# Designing a nanobody against a HicB-like antitoxin

The target is a HicB-like antitoxin domain-containing protein from Bryobacterales.

Target sequence: MEYFAKFEPDPDSGFVIEFPDFGWGVSQGDDEEDGRRMATDLLTTMVQEHIRTGKELPNPGKFRGPKYRLIRLPAIQGMKAELYLALRRSGMTKAQLARRIGISKDEVDRVLDLSRHTRVERLEAAFAALGKQITIAIQDAA

Starting nanobody, numbered sequentially along the chain: DVQLVESGGGLVQPGGSLRLSCAASESFDSTRHLAWYRQGPGEQRELVAVIASHNNKSYADSVKGRFTISRDNAKNMVYLLMSNLRPEDTAVYYCNRAHREPWGQGTQVTVSS

In silico complex, binder last:
């Protein structure tokens, strides 16, 4: 799960950070490293808000230029966001998913909460209930 | 390392105003992005407003035009000025850097008709 962030140089220091695909949300970083950390936190916050409200996640756009950085959710949070997309596309309710994997609806809410810890086995079971399988690819860092 | 403490909540009538405060234990230099969240009875916590600097702000649609987020870095304070309050604004309000633990105690806002 990844989106382009716009890093606009800030006269006071570092960068002002926005995600064009979301149309809301702002952060700021002191430098490149801090900016990427702040952008990841903002992206997590915005994705979580869309999940919480049952809103569709925006389709990732393609943005080019020296101000744009590709920001990727950490692996577990990304899998939770992908699970949310799969659940929405299936038309299955959270209650139906809970019954299929033998857990409570509150536990499904926790599985979909980017701020909560979830075992990978639970994510695998949830995807399997939706007819999906997790596959792993390791790539060089660009 | 930075602790955030919410205050300024209370009971108000519809159409009223309140100013919430978020006090930080240390300078905001390492914390450029702060947000206000709220949680109504039986609801999940929702994002209300975000500030990165005094001129860079974003609001949820439900509060746009009624709420104003601001900061005073000299005092290590972030504020939420709430105007034209409605019963649906009744919630515990939290400030946080991101949507994750730890959360503060929050400050209760009650708008009663």
């Amino acid at each position: 799960m990844e989106y382009f962030a716009k890093f606009e140089p800030d006269p006071d220091s570092g960068f002002v950070i926005e995600f064009p695909d979301f149309g809301w949300g702002v952060s700021q970083g002191d430098d490149e490293e801090d900016g990427r950390r702040m952008a990841t936190d903002l992206l997590t916050t915005m994705v979580q808000e869309h999940i919480r409200t049952g809103k569709e996640l925006p389709n990732p756009g393609k943005f080019r230029g020296p101000k744009y950085r590709l920001i990727r959710l950490p692996a577990i949070q990304g899998m939770k966001a992908e699970l949310y997309l799969a659940l929405r596309r299936s038309g299955m309710t959270k209650a139906q998913l809970a019954r299929r994997i033998g857990i409570s609806k509150d536990e499904v809410d926790r599985v979909l909460d980017l701020s909560r810890h979830t075992r990978v086995e639970r994510l695998e079971a949830a995807f399997a209930a939706l007819g999906k399988q997790i596959t792993i690819a390791i790539q060089d860092a660009a | 390392d930075v602790q955030l403490v919410e205050s300024g909540g209370g009971l108000v009538q519809p159409g009223g105003s309140l100013r919430l405060s978020c006090a930080a234990s240390e300078s905001f230099d390492s914390t450029r992005h702060l947000a206000w969240y709220r949680q109504g009875p039986g609801e999940q916590r929702e994002l209300v407003a975000v500030i990165a600097s005094h001129n860079n702000k974003s609001y949820a649609d439900s509060v746009k035009g009624r709420f104003t987020i601001s900061r005073d870095n000299a005092k290590n304070m972030v504020y939420l000025l709430m105007s034209n309050l409605r019963p649906e604004d009744t919630a515990v309000y939290y400030c946080n850097r991101a949507h994750r633990e730890p959360w503060g105690q929050g400050t209760q806002v009650t708008v009663s008709s």

Every structure and change in binding here is computed, not measured.

1. Does a binder with the swaps H54K, N56K and A98R bind more tightly than the starting design? Yes, far more tightly, the prediction says. The start has no reliable placement, but now R98 in CDR3 forms a salt bridge with target D34 and rests against M38. In CDR2, K56 pairs with target E18, and K54 grazes target D10. Positive charge plausibly suits these acidic partners, though no single swap can be credited. This design becomes the incumbent.

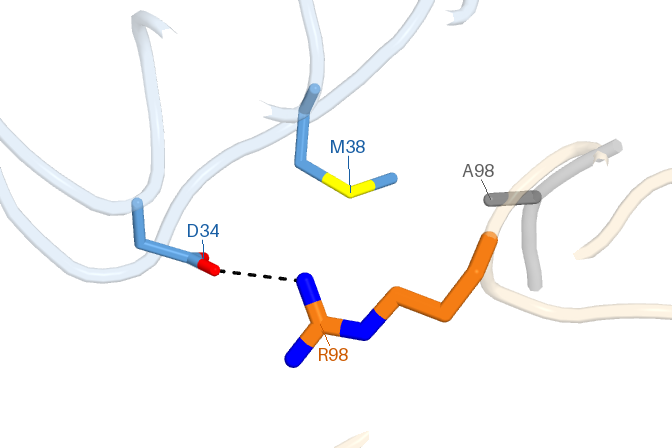
A98R near target D34 and M38, with the old side chain gray, the new one orange and target residues blue. In every panel, a dashed line is a polar contact in that particular model; the text follows the consensus of the predictions, so the two can differ.

2. Would H33D and K57T hurt the binder's grip? No, they are predicted to improve it, and both carry forward. In CDR1, H33 lay against target S27 and Q28; D33 hydrogen-bonds to S27, despite the like-charged target D41 nearby. T57 in CDR2 only brushes target V26. The binder also shifts, gaining a backbone hydrogen bond from framework L47 to target E49 while R32 loses its salt bridge to target D30, so the benefit may be partly indirect.

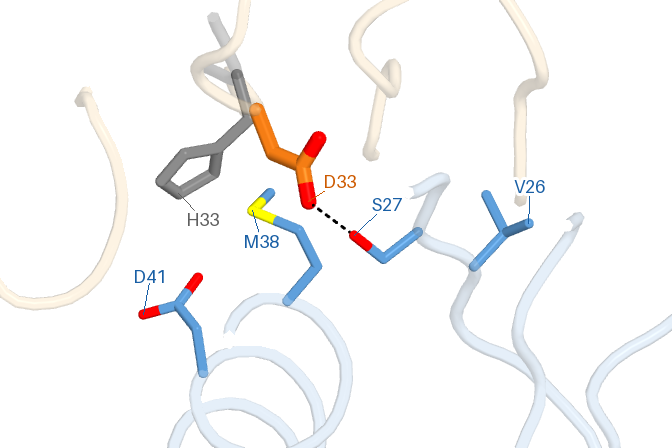
H33D with target V26, S27, M38 and D41.

3. What is the impact of T31G, D33E and R98H? Strongly negative, in the prediction. G31 and E33 add hydrogen bonds to target Q28, but the binder moves and L47 leaves target W24 and E49. R98, which in the incumbent bridges to target D41 and lies along L42 and T45, becomes a histidine resting on target M38. Losing that charge pair may contribute.

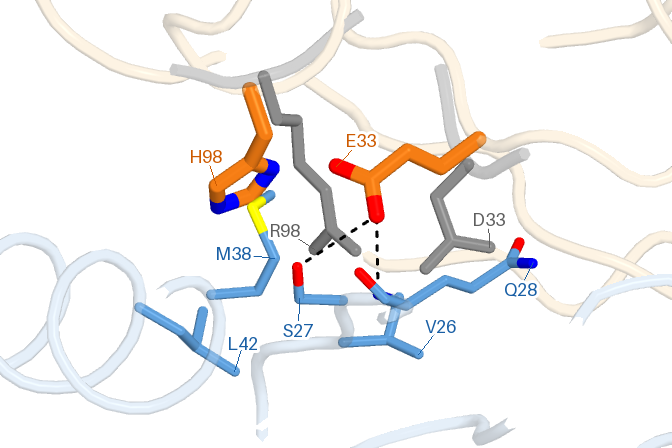
D33E and R98H with target V26, S27, Q28, M38 and L42.

4. Does T31G alone tighten binding? No, predicted binding is essentially unchanged, and T31 stays. Threonine and glycine both merely skim target M38, which suggests that the previous round's loss involves the other swaps.

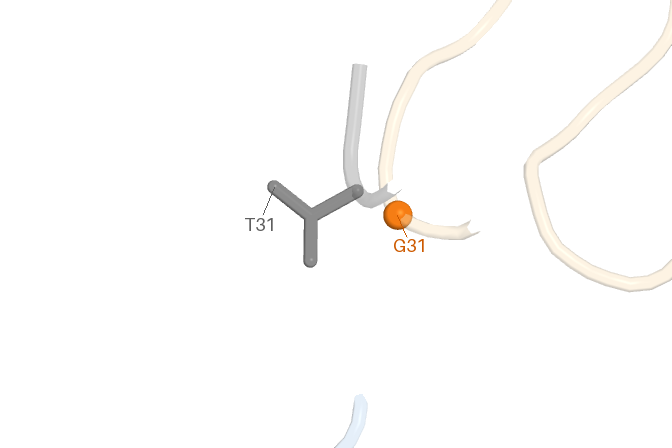
T31G, with no target residue close enough to draw.

5. Would D33N and Y59A loosen the binder's hold? Yes, modelled binding is much weaker, and the variant cannot be placed reliably. In the incumbent, D33 hydrogen-bonds to target S27, while Y59 in CDR2 grazes target W24. Asparagine could make a similar bond, so the contacts do not explain a loss this large.

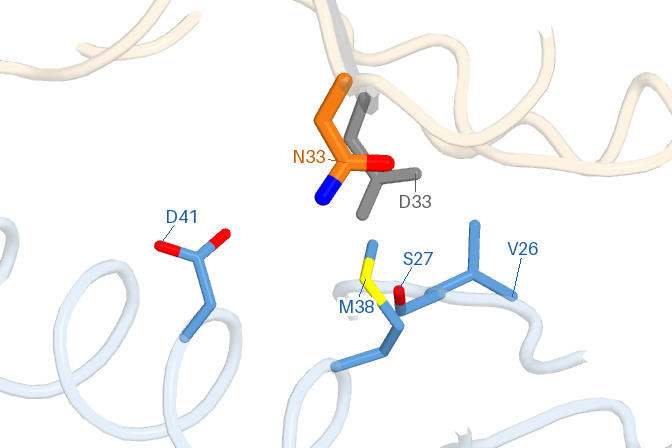
D33N with target V26, S27, M38 and D41.

6. How do N55A, S58F and R98K affect binding? The computed effect is sharply negative. S58 in CDR2 hydrogen-bonded to the backbone of target G25; phenylalanine lacks the hydroxyl and leans on target W24 instead. K98 scarcely reaches target D41, A55 loses a faint contact with target Q28, and the binder shifts. The lost hydrogen bond and salt bridge are both plausible causes.

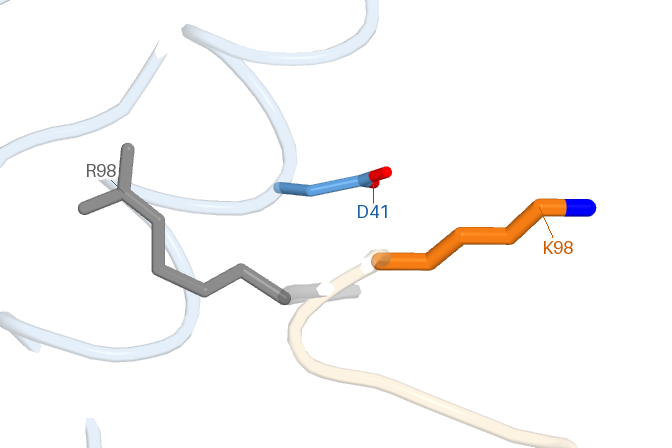
R98K beside target D41.

7. Does the K54S variant bind more tightly than the incumbent? No, it is predicted to bind far more weakly. Serine keeps the backbone hydrogen bond to target Q28 and adds another, but loses lysine's bond to the backbone of target S13. Nearby, binder K56 comes away from target V26 and Q28. New contacts elsewhere do not compensate, suggesting that lysine's reach or charge helps seat this loop.

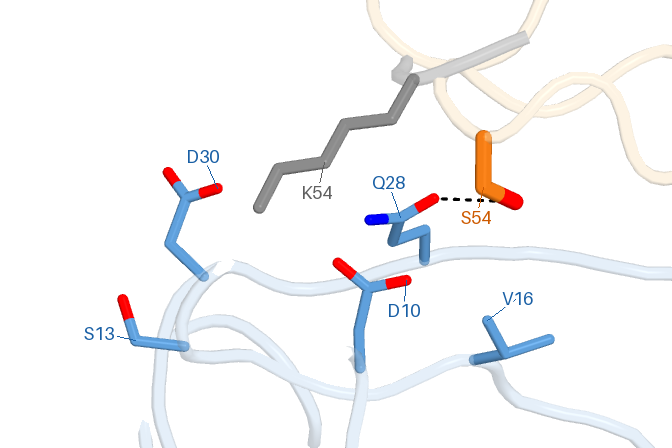
K54S with target D10, S13, V16, Q28 and D30.

8. Would N55G hurt the grip? No, it is expected to improve it, and G55 joins the incumbent. Asparagine hardly met target Q28, whereas glycine makes a backbone hydrogen bond to it. Glycine allows backbone angles that other residues resist, which probably lets CDR2 turn toward its partner.

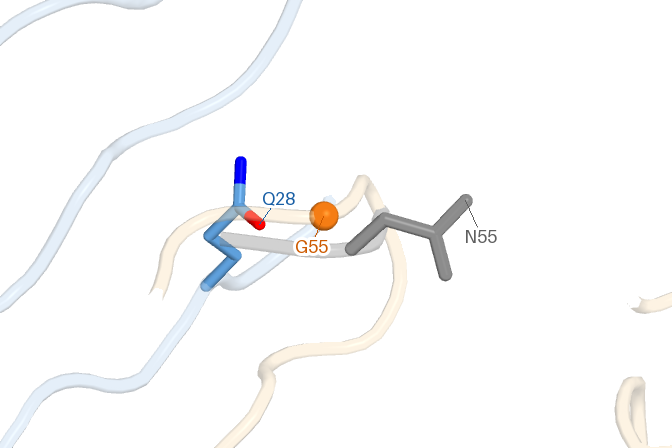
N55G beside target Q28.

9. What do R32K, D33Q and K56L do to binding? They bring a large predicted loss, with no dependable binding position. In the incumbent, R32 only brushes target M38, but D33 bonds to target S27, and K56 stretches across target V16, V26 and Q28. Branched leucine may fit that surface less well than flexible lysine, though the swaps cannot be separated.

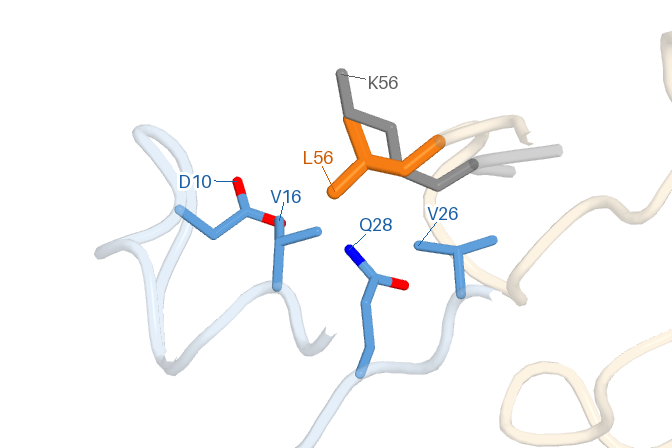
K56L with target D10, V16, V26 and Q28.

10. Do R32T, V50G and K56T give a tighter binder? No, computed binding is far weaker, and no convincing complex emerges. Binder R32 and V50 had only glancing contacts, with target M38 and V26 respectively. Threonine may be too short to cover the surface K56 occupied, and glycine at 50 could also loosen the base of CDR2.

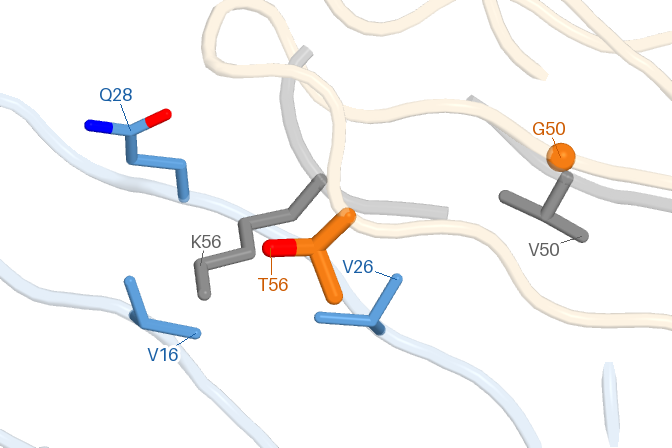
K56T and V50G with target V16, V26 and Q28.

11. Would K54S, G55A and R98A weaken the hold? Yes, severely, according to the prediction, which leaves the binder's placement uncertain. K54S was already costly alone. The other swaps replace the glycine that bonds to target Q28 and remove the salt bridge to target D41, but how much they add is unknown.

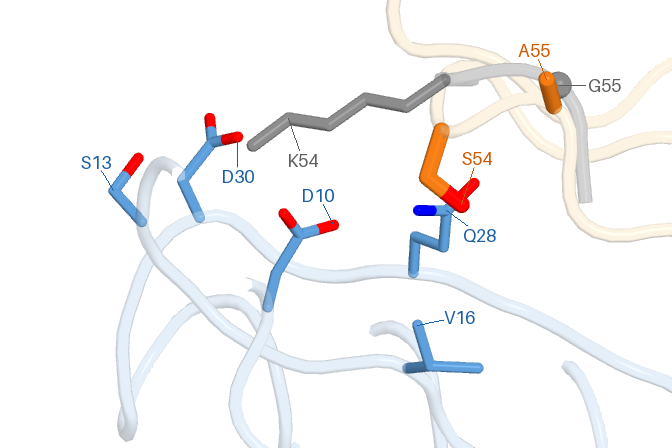
K54S and G55A with target D10, S13, V16, Q28 and D30.

12. How does binding respond to S53V, T57N and Y59W? Very poorly in the model, with no trustworthy placement. The original CDR2 residues only skim target Q28, V26 and W24 respectively, so lost contacts explain little. The replacements might crowd or reshape the loop.

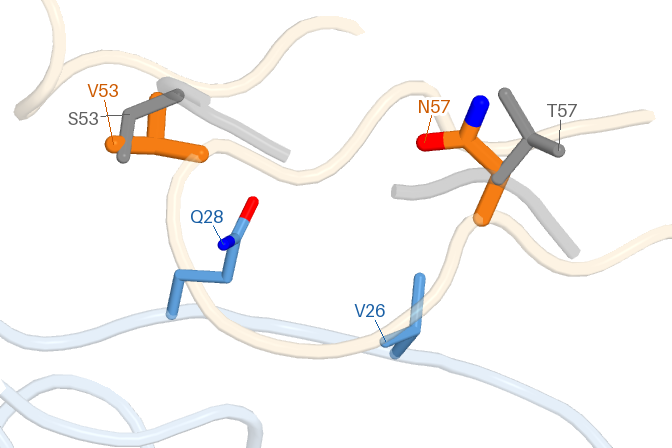
S53V and T57N with target V26 and Q28.

13. Is binding tighter with D33E and S53G? No, it is predicted to be much weaker, and the binder finds no clear seat. Glutamate lengthens the side chain that bonded to target S27, while glycine may slacken CDR2 near target Q28. Every replacement of D33 so far accompanies a large loss, but always alongside other swaps.

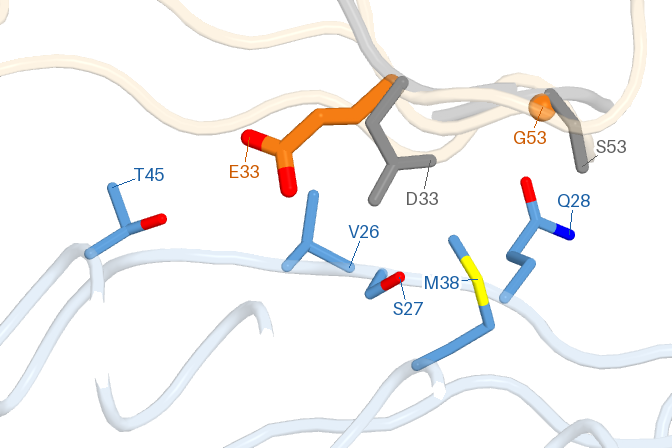
D33E and S53G with target V26, S27, Q28, M38 and T45.

14. Would L34M, H99D and E101R hurt the binder's grip? No, modelled binding improves, and all three enter the incumbent. In CDR3, H99 lay against target Q48 and R52, hydrogen-bonding to the latter; D99 forms a salt bridge with R52. Binder R100 gains another with target D41. Position 101, previously out of contact, now rests on target R116, while position 34 stays clear of the target. The new charge pairs may outweigh repulsion between D99 and target D113, and between R101 and target R116.

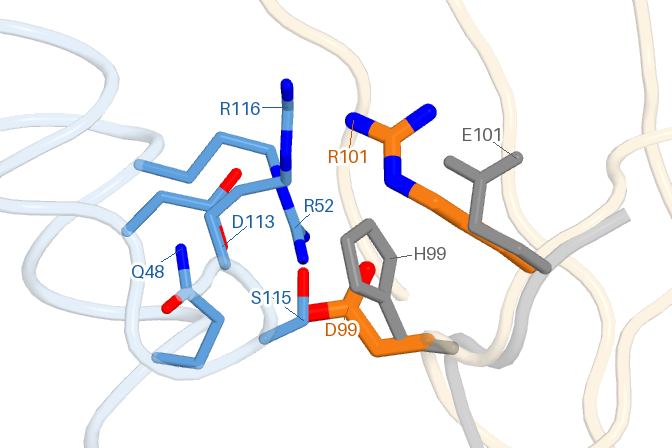
H99D and E101R with target Q48, R52, D113, S115 and R116.

15. What is the effect of T57K, S58R and Y59A? Heavily negative, by prediction. R58 gains a salt bridge to target E18 and contact with W24, but gives up serine's hydrogen bond to the backbone of target G25. Binder positions 57 and 59 remain marginal contacts. As in round 6, a bulky residue at 58 loses that bond, hinting that serine's fit matters, although neither round isolates it.

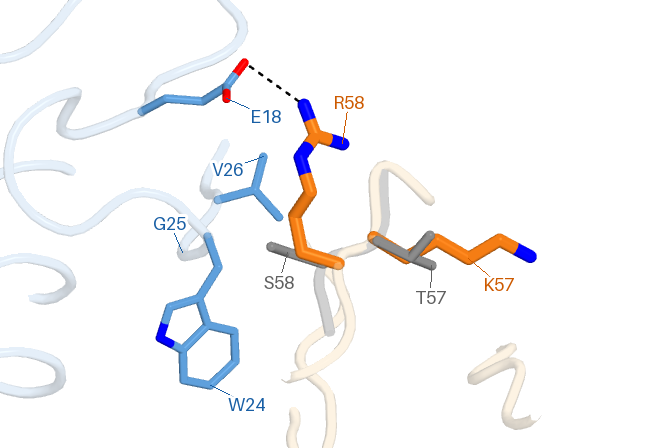
S58R and T57K with target E18, W24, G25 and V26.

16. Does K54Y bind more tightly than the incumbent? No, expected binding is far weaker, with no reliable complex. The incumbent's K54 lies against target S13, bonds through its backbone to Q28 and forms a salt bridge with D30. Tyrosine is long but uncharged and rigid. Together with K54S, this suggests that the site prefers a flexible, positive side chain.

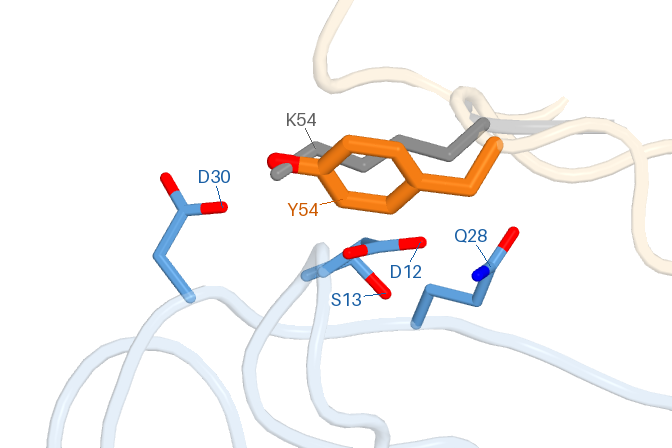
K54Y with target D12, S13, Q28 and D30.

The best design comes from round 14 and is predicted to bind far better than the start. It carries H33D, L34M, H54K, N55G, N56K, K57T, A98R, H99D and E101R.

Final sequence: DVQLVESGGGLVQPGGSLRLSCAASESFDSTRDMAWYRQGPGEQRELVAVIASKGKTSYADSVKGRFTISRDNAKNMVYLLMSNLRPEDTAVYYCNRRDRRPWGQGTQVTVSS

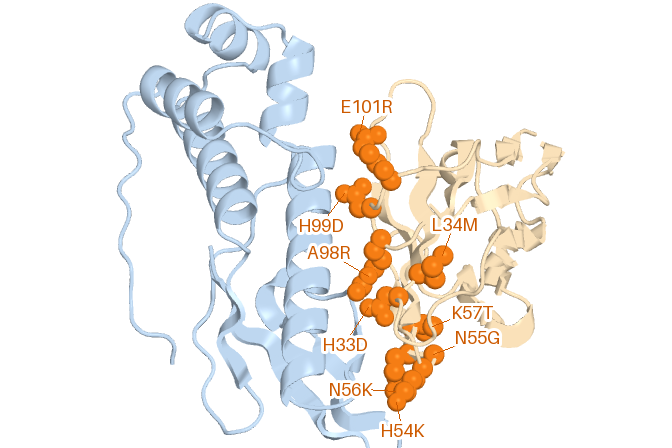
The final complex, with the target pale blue, the binder pale orange and side chains changed from the start as orange spheres.

The predictions favor a binder whose CDR2 backbone hydrogen-bonds to target Q28 at positions 54 to 56. Single swaps support lysine at 54, near target S13 and D30, and glycine at 55. Grouped swaps point less firmly to a long side chain at 56, across target V16 and V26, serine at 58 for the backbone of target G25, and aspartate at 33 for target S27.

In CDR3, they favor complementary charges: R98 and R100 for target D41, and D99 for target R52. Framework L47 adds contact with target W24 and E49, though it is never varied. The changes to avoid, on these predictions, are serine or tyrosine at 54 and, more tentatively, bulk at 58 or replacing D33, K56 or R98. Extra contacts alone are a poor guide, since several variants gain a salt bridge and still lose much of their predicted binding.